# Designing a minibinder against a Pelotomaculum helix-turn-helix domain protein

A phenylalanine at the start of a helix is the landmark of this site, with a short loop just before it and an arginine just after. It belongs to the target, a helix-turn-helix domain protein from an unclassified Pelotomaculum, whose sequence here may cover only one domain.

Target sequence: MPERAILKKHREKLGLTQQQVADIASINIRQYQRFESGERRISGTSFRIGAAIADILELDVHELVYNHTVEAYLKEKKEMERLKNQSEEE

The starting minibinder, 93 residues long: SKEEKTKEALRVLYKLMGRAVINNDSEKEVKENVEKAFKELGLDDEKLKKGTVEFFLKAIENPEEIFSKVLFEFRILVLKRLQPEKAKEILSQ

Here is the predicted structure of the unmutated complex.
Amino acid sequence: MPERAILKKHREKLGLTQQQVADIASINIRQYQRFESGERRISGTSFRIGAAIADILELDVHELVYNHTVEAYLKEKKEMERLKNQSEEE
Amino acid sequence: SKEEKTKEALRVLYKLMGRAVINNDSEKEVKENVEKAFKELGLDDEKLKKGTVEFFLKAIENPEEIFSKVLFEFRILVLKRLQPEKAKEILSQ
């Protein structure tokens, strides 16, 4: 199940609107909507915002983020190293 | 199992860390909450407990740090103590 669907499922189970989640997390509703649309991933947001959303929606952060966020982090680290090596050759 | 115990520890401690950052907990509050969590989890590892407190305090000081980076770094910290073979495997990727 993609992250956006997990967020929506938990929000609806708890009877919360997107506006309510955004308000509690202290972010703009447009910012929250980007997570539920899939335009943005929680993995790349600030820890404060990601932790707040996970707490509000009662997400198991380990299960949600472990499979997707760790892979994204490792991929980004590899890409950063590749670009660094390319720059040194040029 | 060792894997189940580690998974439960991470679940509990990630939640505790998130709340500590959200609430901007003091050092005293972090120490008290981590101590309580370790007792409830049955974790008897003083190095891990001290490292957890230090990590939480660093997270509180840097609440805008990238979510995935914080989670990964903490996961490795825990795995190095509770499942060192797994930590080594992950870091070699």

That landmark is target Phe47. At the outset, binder Met17 and Val21 in helix 1 and Phe67 and Val70 in helix 4 gather around it. Each step makes two swaps in the best design so far. All structures and effects are computed predictions, and none has been confirmed by experiment.

## Step 1: Y14P and V70A

The predicted effect of Y14P with V70A is strongly negative. Binder Tyr14 rests against target Val61 and His62, whereas proline only grazes Val61. Binder Ala70 still meets target Phe47. Proline lacks a backbone NH and may distort helix 1, although the smaller side chain at 70 could share the blame. Both swaps are dropped.

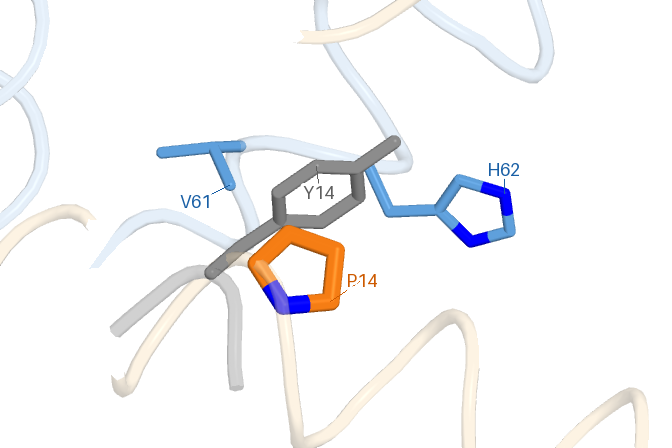
Y14P beside target Val61 and His62, with the old side chain in gray, the new one in orange and target residues in blue. Throughout, dashed lines are the polar contacts of just the one model drawn; a bond that most other predictions lack is treated as absent in the text.

## Step 2: R11E and Y14S

R11E and Y14S together are roughly neutral. Binder Arg11 lies against target Asp60, so glutamate there brings like charges together. Binder Ser14 hardly reaches target Val61 and His62. The pose shifts, however, and binder Leu71 picks up target Phe47, which may compensate. The pair is not kept, but it suggests that losing the tyrosine ring does not by itself explain step 1.

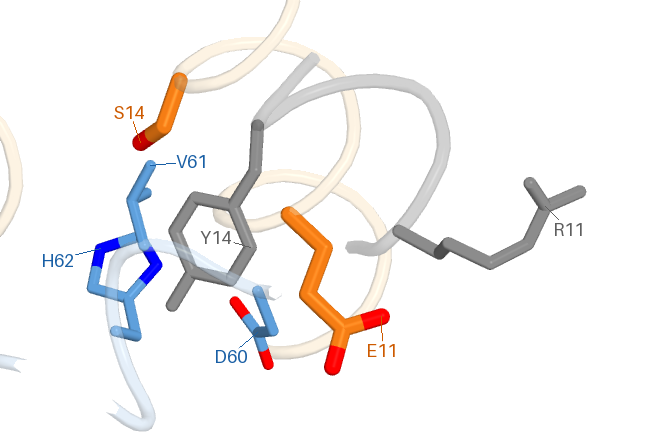
Y14S and R11E near target Asp60, Val61 and His62.

## Step 3: I22L and F72R

With I22L and F72R, the prediction is essentially unchanged. In binder helix 1, leucine covers target Ala51 and Ala52 just as its isomer does. In helix 4, arginine gives up the phenylalanine's contact with target Val70 and finds no stable partner, so that contact appears dispensable here. Neither swap is retained.

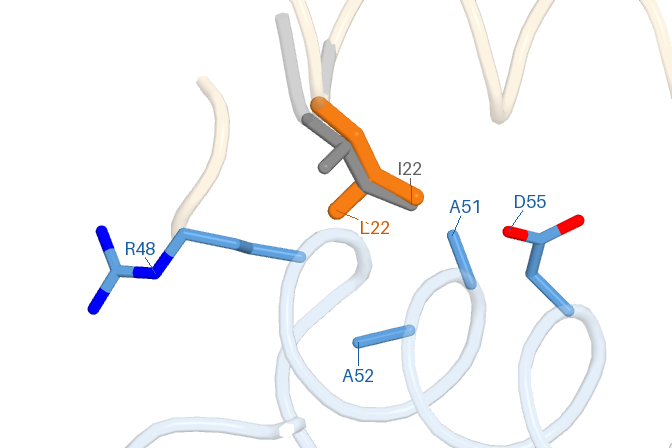
I22L with target Arg48, Ala51, Ala52 and Asp55.

## Step 4: F67L and R75I

Combining F67L with R75I has little net predicted effect. Binder Leu67 keeps the contacts with target Ile42, Ser43, Phe47 and Gly50 and the backbone hydrogen bond to Thr45, but no longer reaches Val65. Binder Ile75 meets target Tyr66 as arginine does. A smaller hydrophobic residue seems able to fill most of the pocket around position 67. The starting design remains the best so far.

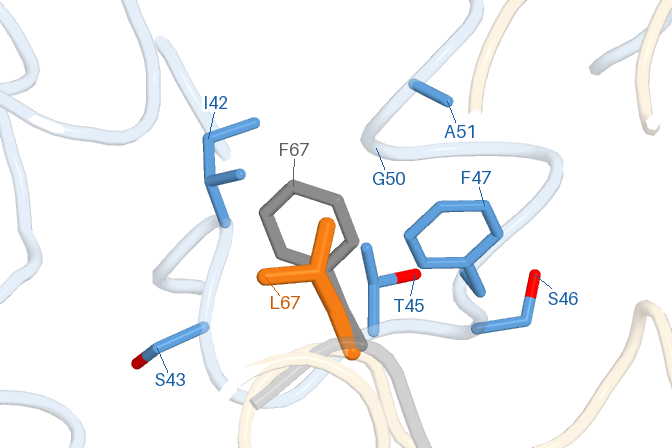
F67L among target Ile42, Ser43, Thr45, Phe47 and Gly50.

## Step 5: E65K and I66P

For E65K and I66P, both in the loop before binder helix 4, the predicted effect is negative. Binder Lys65 preserves the backbone hydrogen bond to target Phe47. Binder Ile66 sits against target Gly44, while proline only skims that residue and its neighbours. Lost packing or a constrained backbone may be responsible, though the charge reversal cannot be excluded. The pair is set aside.

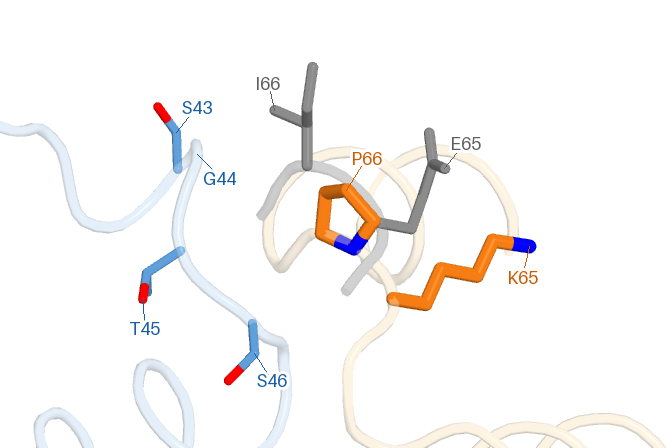
I66P and E65K alongside target Ser43, Gly44, Thr45 and Ser46.

## Step 6: L10F and L71Y

L10F and L71Y have a positive predicted effect. In helix 4, binder Tyr71 keeps leucine's contacts with target Val61 and Val65 and adds a hydrogen bond to His62. Binder position 10, in helix 1, only brushes that histidine before and after. Elsewhere, binder Tyr14 gains contact with target Phe47. The contacts point toward position 71, although neither swap is tested alone. Both enter the best design so far.

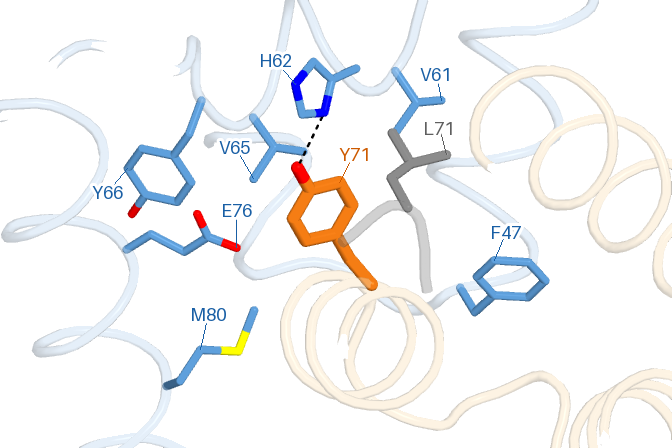
L71Y with target Phe47, Val61, His62, Val65 and Tyr66.

## Step 7: I22T and R75Y

When I22T accompanies R75Y, the predicted effect is positive. Binder Arg75, in helix 4, by now only grazes target His62, whereas tyrosine lies against both His62 and Tyr66. Binder Thr22 loses isoleucine's contacts with target Ala51 and Ala52. A reasonable inference is that packing a ring against the target's rings outweighs this loss. Both swaps are carried forward.

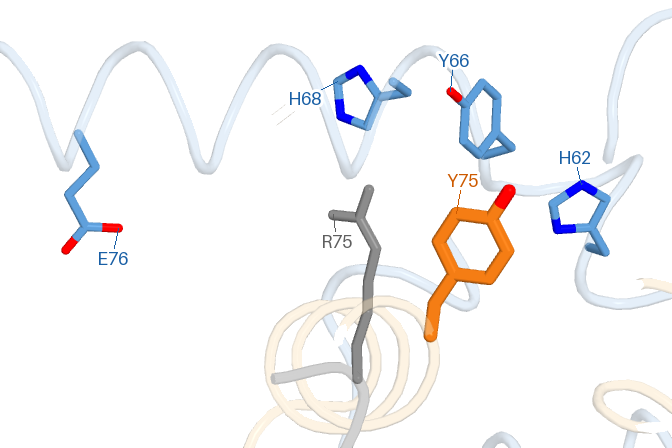
R75Y near target His62, Tyr66, His68 and Glu76.

## Step 8: R11L and Y71F

R11L with Y71F gives a positive predicted effect. Binder Leu11 gives up arginine's salt bridges to target Asp60 and Glu63, but binder Lys7 takes them over. Binder Phe71 loses the hydrogen bond to target His62 and the contact with Thr69, yet still covers Val61, His62, Val65 and Tyr66. This suggests that the ring matters more than the hydroxyl. The best design so far now includes both swaps.

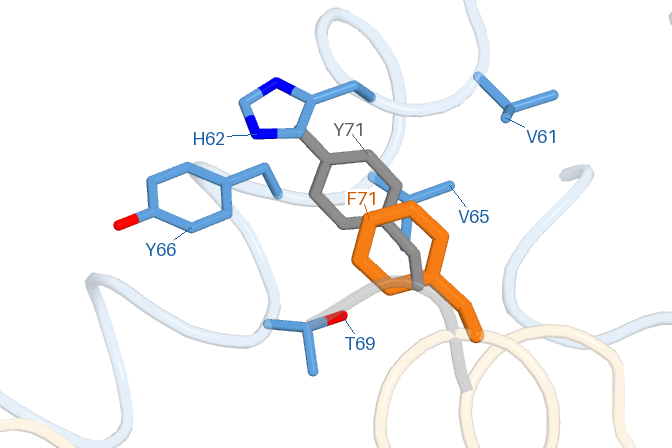
Y71F with target Val61, His62, Val65, Tyr66 and Thr69.

## Step 9: R19A and V21L

The helix 1 swaps R19A and V21L have a large negative predicted effect. Alanine removes the salt bridge from binder Arg19 to target Asp55. Binder Leu21 still meets target Phe47 and Arg48, but the binder loop loses packing against target Ser46 and Arg48. The missing charge pair, crowding by leucine, or both could account for the result. Neither swap is kept.

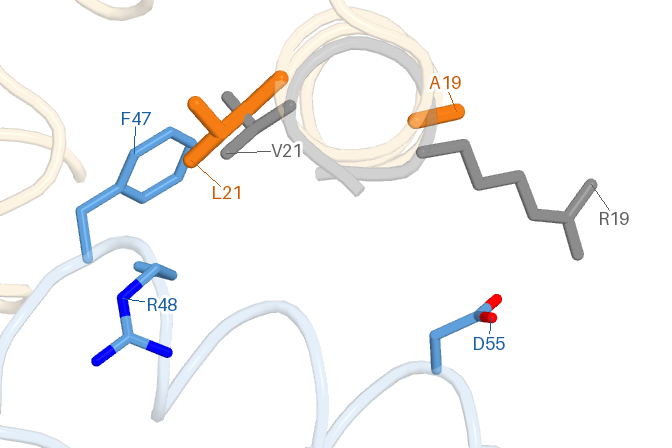
V21L and R19A beside target Phe47, Arg48 and Asp55.

## Step 10: E64L and E65L

For the loop swaps E64L and E65L, the predicted effect is strongly negative. Binder Glu64 hydrogen-bonds to target Ser46 and forms a salt bridge with Arg48, and leucine can do neither. Binder Pro63 also loses its backbone hydrogen bond to that arginine, while Leu65 keeps its own to target Phe47. Position 64 is therefore the likelier cause. Both glutamates stay.

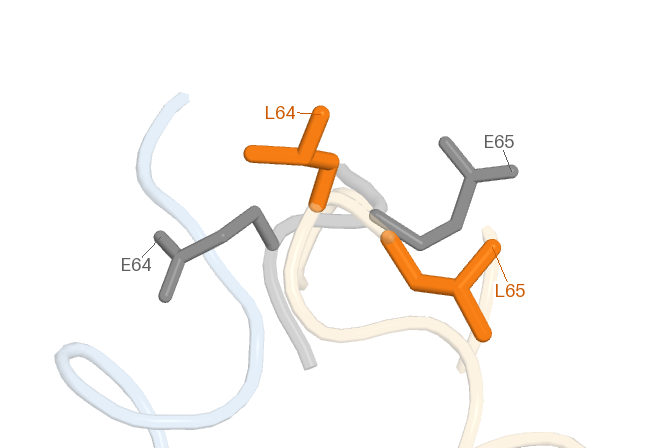
E64L and E65L, with the old binder overlaid on the new pose and no target residue near enough to draw.

## Step 11: V21W and S92Q

Pairing V21W with S92Q produces a sharply negative predicted effect. Binder Val21 touches target Phe47 and Arg48, but tryptophan retains only Arg48, and binder Glu64 loses its hydrogen bond to target Ser46. As in step 9, a larger residue at 21 may disturb the loop. In helix 5, binder Gln92 also lacks serine's backbone hydrogen bond to target Lys77. The pair is discarded.

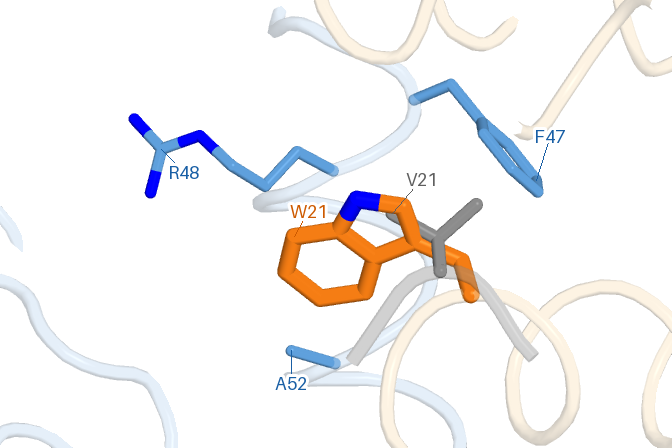
V21W near target Phe47, Arg48 and Ala52.

## Step 12: K15N and I90L

K15N and I90L leave the prediction about level. In helix 1, binder Asn15 hydrogen-bonds to target Asp55, which lysine scarcely reaches. Binder position 90, in helix 5, stays at the fringe of target Val70 and Leu74. Meanwhile, binder Tyr75 loses a hydrogen bond to target His62, perhaps cancelling the gain. The best design so far is unchanged.

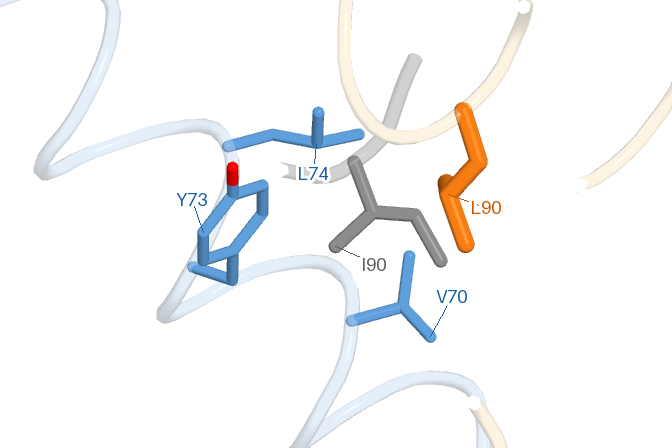
I90L with target Val70, Tyr73 and Leu74.

## Step 13: F71M and Q93E

With F71M and Q93E, the predicted effect is strongly negative. Binder Met71 holds target Val61 and Val65 but loses His62 and Tyr66, plausibly because a flexible chain cannot cover the same surface as a flat ring. At the binder's C-terminus, Glu93 gives up glutamine's contact with target Leu74 and only brushes Lys78, which may add to the cost. Neither swap is adopted.

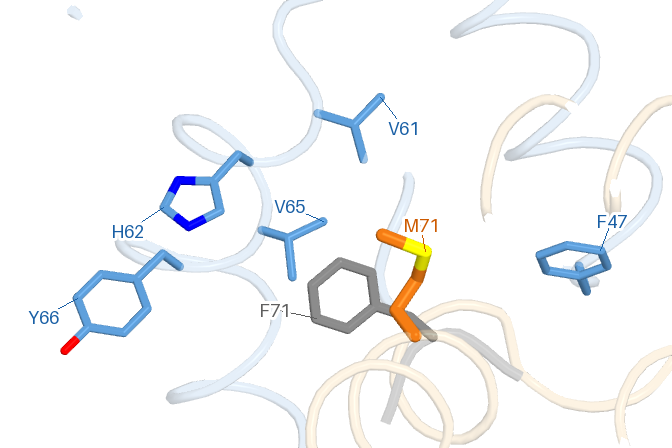
F71M among target Phe47, Val61, His62, Val65 and Tyr66.

## Step 14: F67Y and F71I

F67Y and F71I together have a large negative predicted effect. Binder Tyr67 keeps its pocket contacts apart from target Val61, but brings a hydroxyl into mostly nonpolar surroundings. Binder Ile71 retains target Val65 and trades Val61, His62 and Tyr66 for Phe47 and Thr69. This fits a preference for a ring at 71, although the two swaps cannot be separated. Both phenylalanines stay.

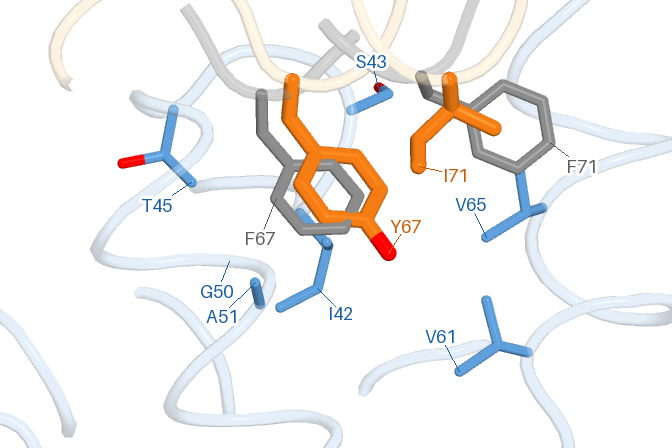
F67Y and F71I with target Ile42, Ser43, Gly50, Ala51, Val61 and Val65.

## Step 15: G18M and V70Y

The predicted effect of G18M with V70Y is strongly negative. In helix 1, binder Gly18 hardly touches the target, while methionine reaches target Phe47, Ala51, Ala54 and Val61. Binder Tyr70 remains against target Phe47. However, binder Tyr14 parts from target Val61, binder Val21 parts from target Arg48, and binder Glu64 loses its hydrogen bond to target Ser46. The added bulk probably displaces existing contacts. Both swaps are dropped.

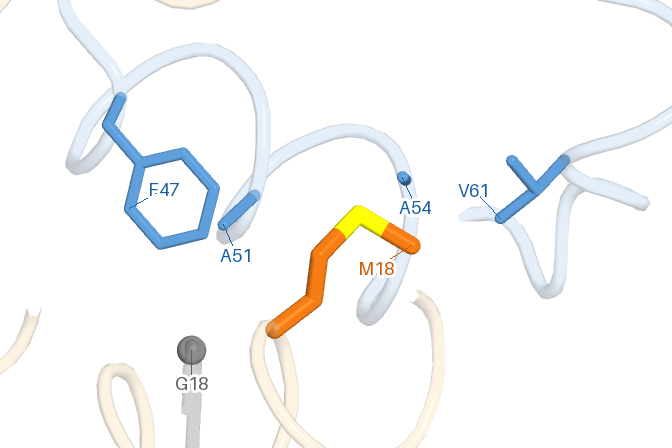
G18M beside target Phe47, Ala51, Ala54 and Val61.

## Step 16: F10Y and E89A

F10Y and E89A yield a sharply negative predicted effect. Binder Phe10 only grazes target Val61, whereas tyrosine contacts and hydrogen-bonds to target His62. Binder Tyr75 loses its own bond to that histidine, which hints at competition. Binder position 89, in helix 5, has no lasting target contact either way. The contacts do not explain so large a drop, and the pair is not kept.

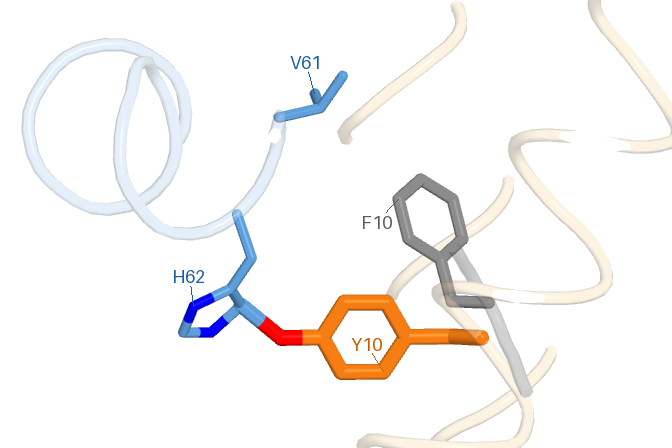
F10Y near target Val61 and His62.

## The final design: L10F, R11L, I22T, L71F and R75Y

The overall best design comes from step 8. Relative to the start, the predicted effect of its swaps is strongly positive, and its interface is modelled with confidence.

Final sequence: SKEEKTKEAFLVLYKLMGRAVTNNDSEKEVKENVEKAFKELGLDDEKLKKGTVEFFLKAIENPEEIFSKVFFEFYILVLKRLQPEKAKEILSQ

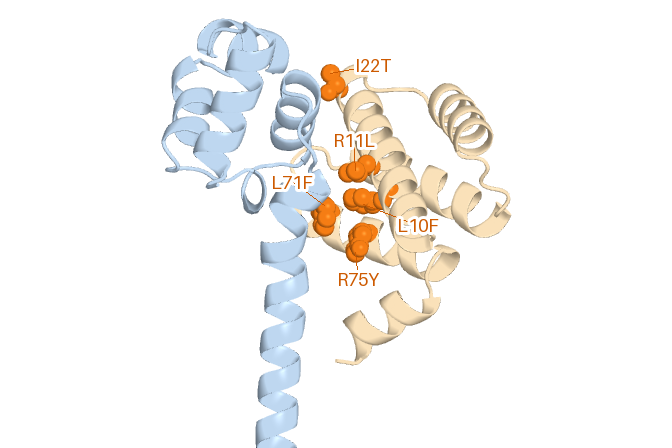
The final complex, with the target in pale blue, the binder in pale orange and side chains that differ from the start as orange spheres.

## What this target wants from a binder

The predictions favor a close hydrophobic fit around target Phe47, supplied by binder Tyr14, Met17, Val21, Phe67 and Val70, with leucine apparently tolerated at 67. They also favor aromatic rings at binder positions 71 and 75: phenylalanine spanning target Val61, His62, Val65 and Tyr66, and tyrosine against target His62 and Tyr66.

Around this core, the favored design matches charges. Binder Glu64 pairs with target Arg48, binder Arg19 with target Asp55, and binder Lys7 with target Asp60 and Glu63. The binder backbone between Pro63 and Ser68 adds hydrogen bonds to the target stretch from Ser43 to Arg48. Binder positions 11 and 22 seem more permissive.

Because the swaps come in pairs, cautions about single binder positions remain inferences. The predictions argue against proline at 14 or 66, extra bulk at 18, 21 or 70, alanine at 70, loss of charge at 19 or 64, an added hydroxyl at 10 or 67, and giving up the aromatic ring at 71.